# Designing a minibinder for the UPF0303 protein EAY64_14755

A tryptophan sits on a helix of the target, the UPF0303 protein EAY64_14755 from Pseudomonadota, with an arginine and a lysine about one turn along. A 90-residue minibinder is modelled against this patch and the loops around it. Nothing here is tested at the bench: every structure and every effect on binding is a computed prediction.

Target sequence: MSVEDDLQIIAEQEARLAFSQFDSDTVWELGCRLREAARQRGAALAIVITVNQVRRFQLLMAGASANNEDWARRKHNVVQKFERSSLAIGLDCQRQQTNLQEKNGLSLAEHATHGGGFPLRLQGVGCIGSIVVSGLPQRQDHQLVVDVLASMLAIDDLPALDG

Starting binder: MSADVLAIREVLRRLDEGKRVLNITVKDEEGNEASAVGLKEDDKIVVDFNSSKNPHYLAEFEKVGDTYKLVKVEGLPREEFEEIEKEASQ

In silico complex, binder last:
């Protein structure tokens, strides 16, 4: 599957995965579902949900480390800056053979363009935060978030990344 | 040769060519991917690595003369990184 195919899939995921309403109960449910999805895959993740620049959910699962938390922070910074998934930004950079330091003057120490960060979107508003996981290979980190969102929103015909 | 070895080999090659900005994606013969994203500033080089086998690690190098010396590894045991680096430098 090409970078262009992946970007097209991700663009559809980002366009369609938006909540009709969102509150603290939604945050809790999302965080718990992400944890359960990780458990079912045998994975240990850092899970961070940020709404309006406030961390509303943060969990470091048993087996995950401070390294995973730091990667989650850096992925969040990409989602906050661009209001796009960290994987999409990384694939754009890959296609252009550049990185965010060269392209945008953004510190790589503070910005990770690897999959696992996803824009938290509210219908009629746009991006209001980020949903970030870290601990799996980057395509799997990304797709885990997408799968959980699709399930919560009852969307069953959404394209998925392979691999 | 694993995707991690291929990625580190390519990092070292591009640094030897004088590249400052790194964005590398490679696949091994089994189709496993590894990526390396990094930057050289002054004599310090920090590279983020992600692969199917080792999802989240980084290595910091320092230029000493005409060579690059490993300073730090996070997210992977240093000894494991050194074995990969040795194979990549063959």
């Amino acid at each position: 599957m090409s970078v262009e195919d992946d970007l097209q899939i991700i663009a559809e995921q980002e366009a369609r995965l938006a909540f009709s309403q969102f509150d603290s109960d939604t945050v809790w449910e999302l965080g718990c579902r992400l944890r359960e999805a990780a458990r079912q895959r045998g994975a240990a993740l850092a899970i961070v949900i940020t709404v309006n620049q406030v961390r509303r959910f943060q969990l470091l699962m048993a087996g995950a480390s401070a390294n995973n938390e730091d990667w989650a922070r850096r992925k969040h910074n990409v989602v906050q800056k661009f209001e796009r998934s960290s994987l999409a930004i990384g694939l754009d950079c890959q296609r252009q053979q550049t990185n965010l330091q060269e392209k945008n003057g953004l510190s790589l120490a503070e910005h990770a363009t690897h999959g696992g960060g996803f824009p938290l979107r509210l219908q009629g508003v746009g991006c209001i935060g980020s949903i970030v996981v870290s601990g799996l290979p980057q395509r799997q980190d990304h797709q885990l978030v997408v799968d959980v969102l699709a399930s919560m929103l009852a969307i069953d015909d959404l394209p998925a990344l392979d691999g | 040769m694993s995707a991690d070895v291929l990625a580190i080999r390519e990092v070292l090659r591009r640094l030897d060519e004088g590249k400052r900005v790194l964005n590398i994606t490679v696949k091994d013969e089994e189709g496993n991917e590894a990526s390396a994203v990094g930057l050289k500033e002054d004599d310090k080089i920090v590279v983020d690595f992600n692969s199917s086998k080792n999802p989240h690690y980084l290595a910091e190098f320092e230029k000493v003369g005409d060579t690059y010396k490993l300073v730090k590894v996070e997210g992977l045991p240093r000894e494991e990184f050194e074995e990969i680096e040795k194979e990549a430098s063959q």

Each round edits the incumbent, the best design so far, and is ranked against it.

## The binder's strands

What does N50F do to a strand residue that rests against the target's His114 and Gln138? The design ranks far worse, and the model can no longer place the binder reliably. A phenyl ring is probably too bulky for this spot, and it offers no hydrogen bonds to its polar neighbours.

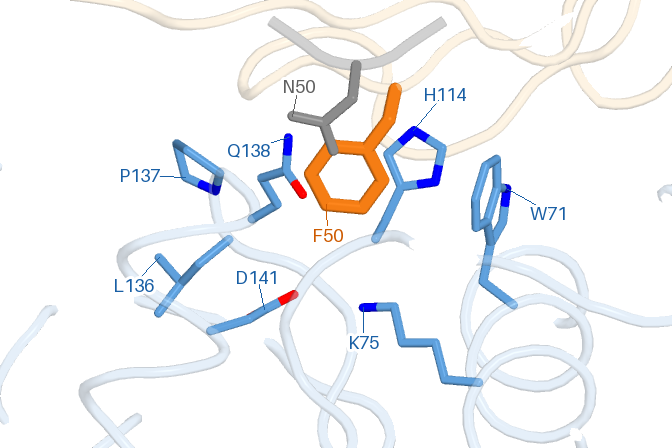
N50F near target His114, Pro137 and Gln138, with the old side chain gray, the new one orange and target residues blue. In every panel, a dashed line is a polar contact in that particular model; the text counts only contacts that most of the models share.

How does Y57I fare, given that the binder's Tyr57 only grazes target Trp71? It ranks worse, with no dependable docking. So faint a contact hardly explains the loss; the tyrosine may help support the binder's own structure.

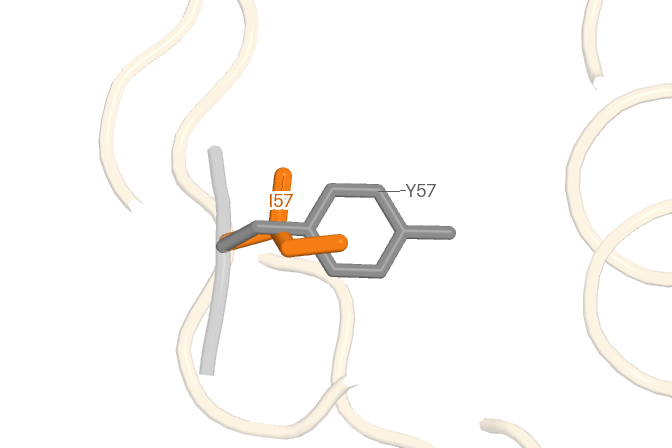
Y57I, with no target residue close enough to be drawn.

What comes of V37W/E74S? The binder's Val37 brushes target Asn99, Leu108 and His114, while its Glu74 just reaches target Asn67. The pair ranks far worse and leaves the binding mode uncertain. Tryptophan could crowd the valine's space, but the two edits cannot be judged separately.

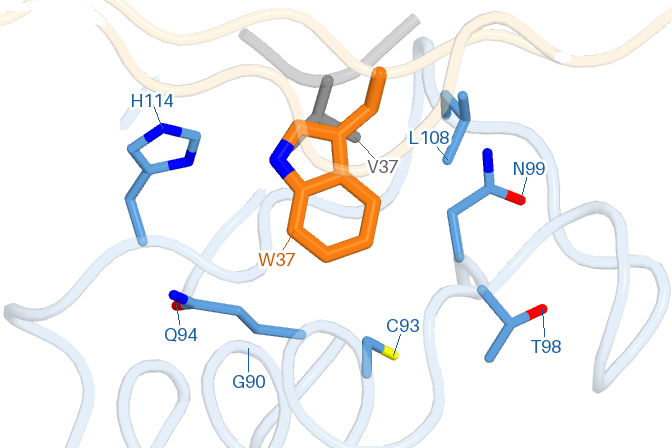
V37W among target Thr98, Asn99, Leu108 and His114.

What if E41R reverses the charge of a binder glutamate that hydrogen-bonds to target Gln101? The result ranks worse, and no convincing complex emerges. Glutamate accepts hydrogen bonds whereas arginine donates them, so the swap may upset the local polar arrangement.

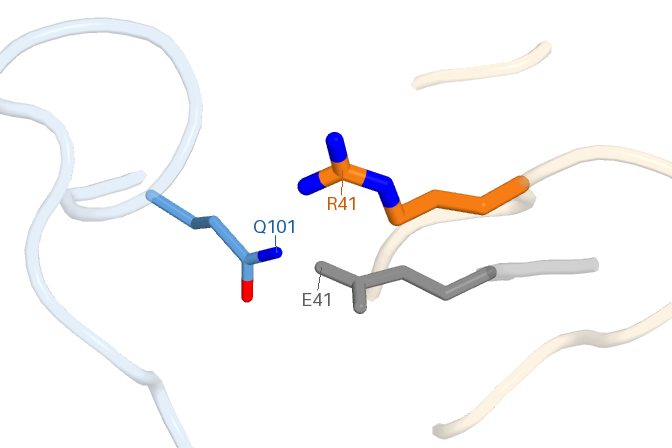
E41R beside target Gln101.

How does V37L perform at the valine lying lightly against target Asn99, Leu108 and His114? This single edit ranks far worse, with the binder's placement unresolved. Leucine adds just one carbon, which suggests either that space is tight or that the strand favors valine's branching close to the backbone.

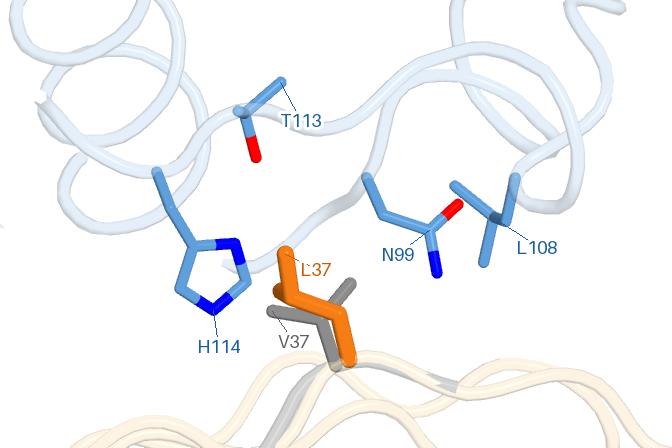
V37L near target Asn99, Leu108, Thr113 and His114.

## The loop facing Trp71 and Pro137

What happens with F49V/H56Q? The binder's Phe49 skims target Trp71. Its His56 lies against target Trp71, Ser134 and Gly135, hydrogen-bonds to Lys75 and Ser134, and bonds through its backbone to Asn67. Together the edits rank far worse, and the model settles on no trustworthy arrangement. Shrinking the phenylalanine may loosen the binder's fold, or glutamine may serve the polar contacts poorly; this round cannot say which.

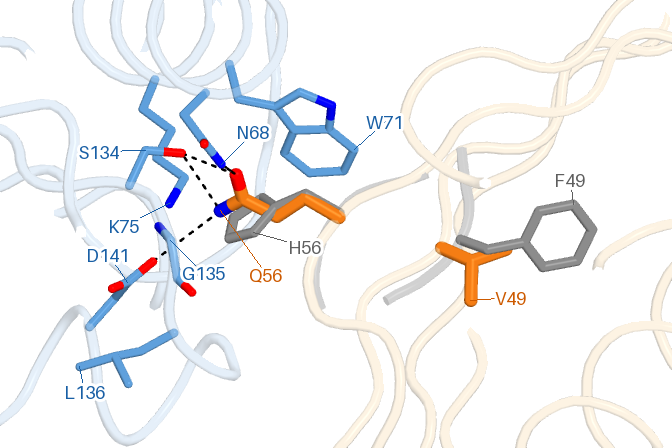
F49V/H56Q with target Trp71, Lys75, Ser134 and Asp141.

What is the effect of P55A, where the binder's proline nestles against target Leu136 and Pro137? The design ranks worse, and its docking becomes uncertain. Alanine offers less nonpolar surface and frees the backbone, either of which might matter in this version of the binder.

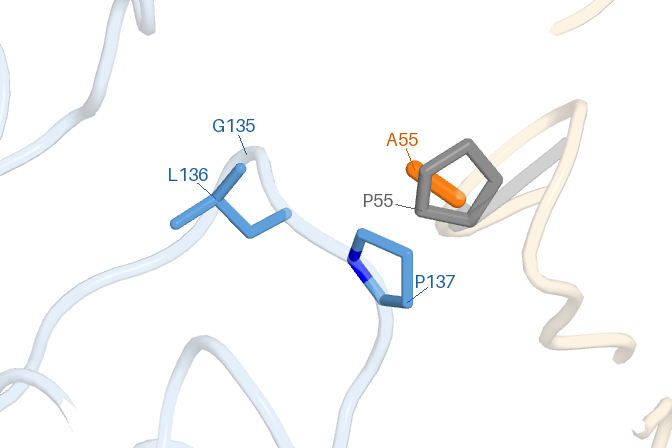
P55A beside target Gly135, Leu136 and Pro137.

## The edges of the interface

How does L39N play out for a binder leucine leaning on target Gln101? It ranks better and becomes the incumbent. Asn39 still leans on Gln101, with no new bond evident, so the contacts leave the gain unexplained. A small amide may simply suit this polar neighbour more than a greasy side chain does.

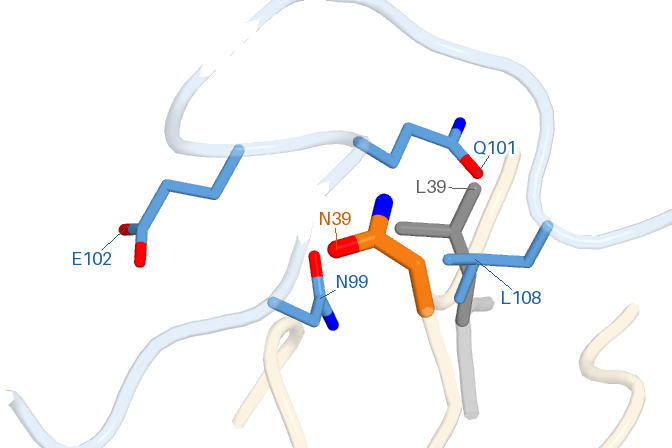
L39N near target Asn99, Gln101, Glu102 and Leu108.

Where does Y57K leave the design, replacing the binder tyrosine at the fringe of target Trp71? It ranks far worse, without a reliable bound position. Neither isoleucine nor lysine stands in for tyrosine, which fits a structural role. Lysine also brings positive charge toward a helix that already carries the target's Arg74 and Lys75.

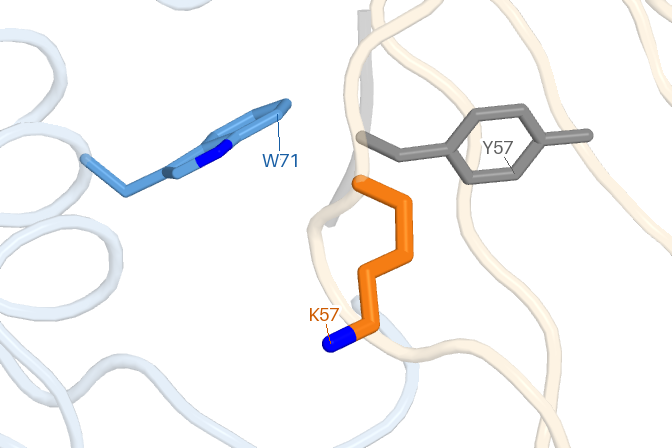
Y57K beside target Trp71.

What does R20A change, when the binder's Arg20 has no lasting contact with the target? The edited design ranks worse. Ala20 makes no steady contact either, but others shift: binder Glu41 loses its hydrogen bond to target Gln101, the backbone of binder Lys40 gains one, and binder Asn50 bonds to the backbone of target Gln138. These changes give no clear cause, though the arginine's attraction to nearby target Glu102 may count.

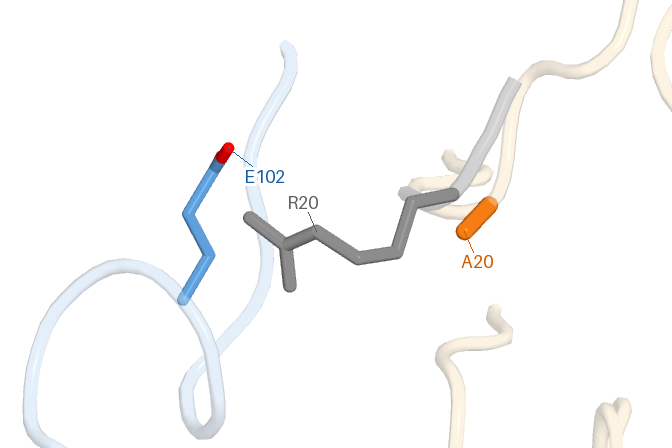
R20A near target Glu102.

## The loop and its neighbours

What follows from H56E? In the incumbent, the binder's His56 sits against target Trp71, Ser134 and Gly135, hydrogen-bonds to Lys75, Ser134 and Asp141, and holds Asn67 through its backbone. The edit ranks better and is carried forward. Glu56 forms a salt bridge with target Lys75, hydrogen-bonds to Asn68 and Ser134, and keeps the Trp71 contact and the backbone bond. Elsewhere, binder Asn39 gains a hydrogen bond to target Gln101. Pairing with the lysine probably outweighs the repulsion from target Asp141 close by.

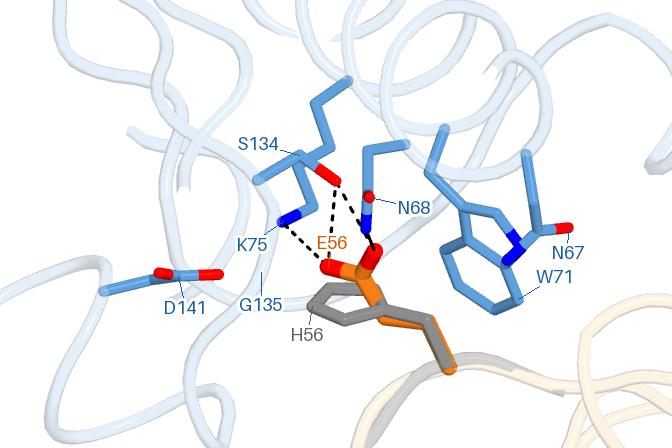
H56E among target Asn68, Trp71, Lys75, Ser134 and Asp141.

What does E74L make of the binder glutamate that just reaches target Asn67? The ranking is about level, so the incumbent stays. Leu74 touches Asn67 just as lightly, and binder Ser35 picks up a hydrogen bond to target His114. Position 74 seems too peripheral for this swap to matter much.

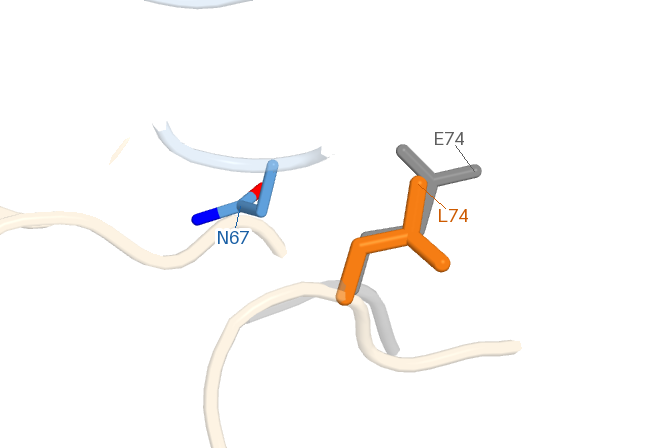
E74L beside target Asn67.

How do the larger rings of S52Y/Y57W fare, where the binder's Ser52 grazes target Pro137 and its Tyr57 grazes target Trp71? The combination ranks worse. Tyr52 now rests on Pro137, while Trp57 remains in only faint contact with Trp71. The added contact evidently does not ensure a gain. Losing Tyr57 may again be costly, but neither edit is isolated.

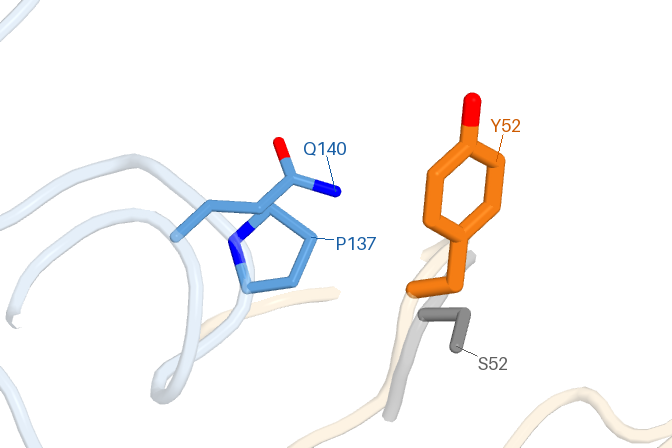
S52Y near target Pro137 and Gln140.

What about N50D/P55A? The binder's Asn50 lies against target His114 and Gln138, and its Pro55 against target Gly135, Leu136 and Pro137. This pair ranks better, and both edits enter the incumbent. Asp50 contacts Pro137 and Gln138 and hydrogen-bonds to the Gln138 backbone, while Ala55 keeps Leu136 and Pro137. Aspartate preserves asparagine's size and is a good hydrogen-bond acceptor, which may suit this target loop. P55A alone ranked worse, but in an earlier design, so the credit belongs to the pair.

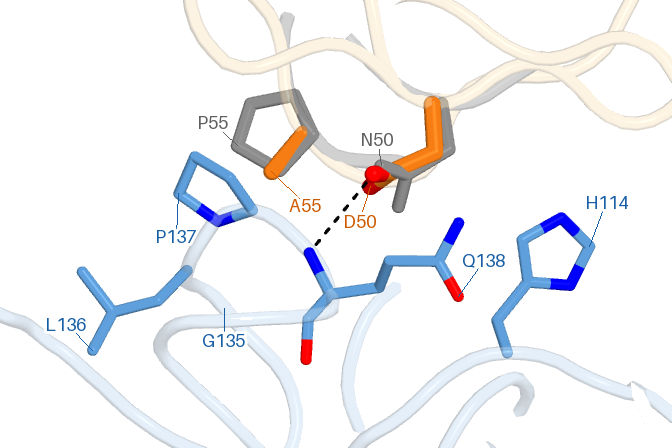
N50D/P55A with target His114, Gly135, Leu136, Pro137 and Gln138.

## Beside target His114 and Lys75

What results from S35H, at a binder serine in light contact with target His114 and Gln138? It ranks worse. His35 brushes those two and target Gln94 as well. Farther off, binder Leu22 loses its backbone hydrogen bond to target Asn99, and binder Val21 replaces it against target Glu102. The larger side chain may nudge the binder away from its earlier seating.

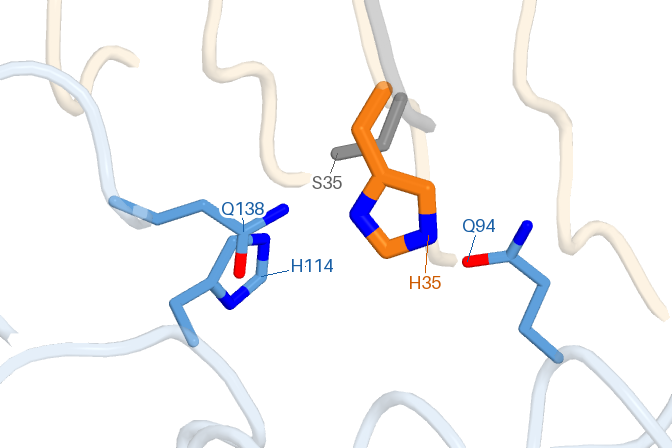
S35H among target Gln94, His114 and Gln138.

And how does E56G compare? The binder's Glu56 pairs with target Lys75, lies against Trp71, hydrogen-bonds to Ser134 and the Gly135 backbone, and sits near Asp141; its own backbone bonds to Asn67 and Trp71. With glycine the design ranks worse. Only the backbone bond to Asn67 survives at this position. Binder Arg20 also loses a salt bridge to target Glu102, and binder Leu22 its hold on target Asn99 and Glu102. New contacts from binder Val21, Asn23 and Glu41 apparently cannot make up for the missing side chain.

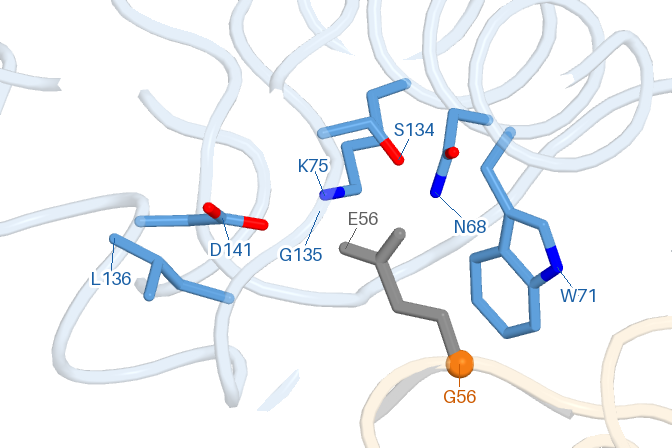
E56G with target Trp71, Lys75, Ser134, Gly135 and Asp141.

## The best design

The overall best carries L39N/N50D/P55A/H56E. It ranks far better than the starting binder, and its interface is predicted with confidence.

Final binder: MSADVLAIREVLRRLDEGKRVLNITVKDEEGNEASAVGNKEDDKIVVDFDSSKNAEYLAEFEKVGDTYKLVKVEGLPREEFEEIEKEASQ

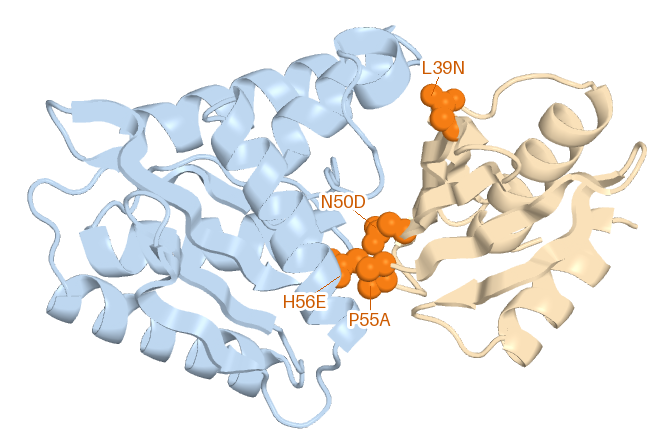
The whole final complex, with the target pale blue, the binder pale orange and the side chains that differ from the start as orange spheres.

## What this target wants

The predictions favor acidic side chains facing the target's tryptophan helix. Binder Glu56 pairs with target Lys75 and binder Asp48 with target Arg74, and both lie against Trp71. Glutamate at 56 outranks histidine and glycine, whereas Asp48 is never varied. Against the target loop from Leu136 to Gln138, the favored combination is a compact hydrogen-bond acceptor at binder position 50 with alanine at 55.

Across the site, the modelled interface uses backbone hydrogen bonds from binder Leu22 and Gly38 to target Asn99, with binder Asn23 and Thr25 against target Gln94. A small amide at binder position 39 suits target Gln101, and arginine at 20 can pair with target Glu102.

The predictions argue against bulk at binder positions 35, 37 and 50, against arginine at 41, and against replacing Tyr57. Light contact is no sign that a residue is free to change: leucine at 74 is tolerated, but Val37 and Tyr57 are best kept.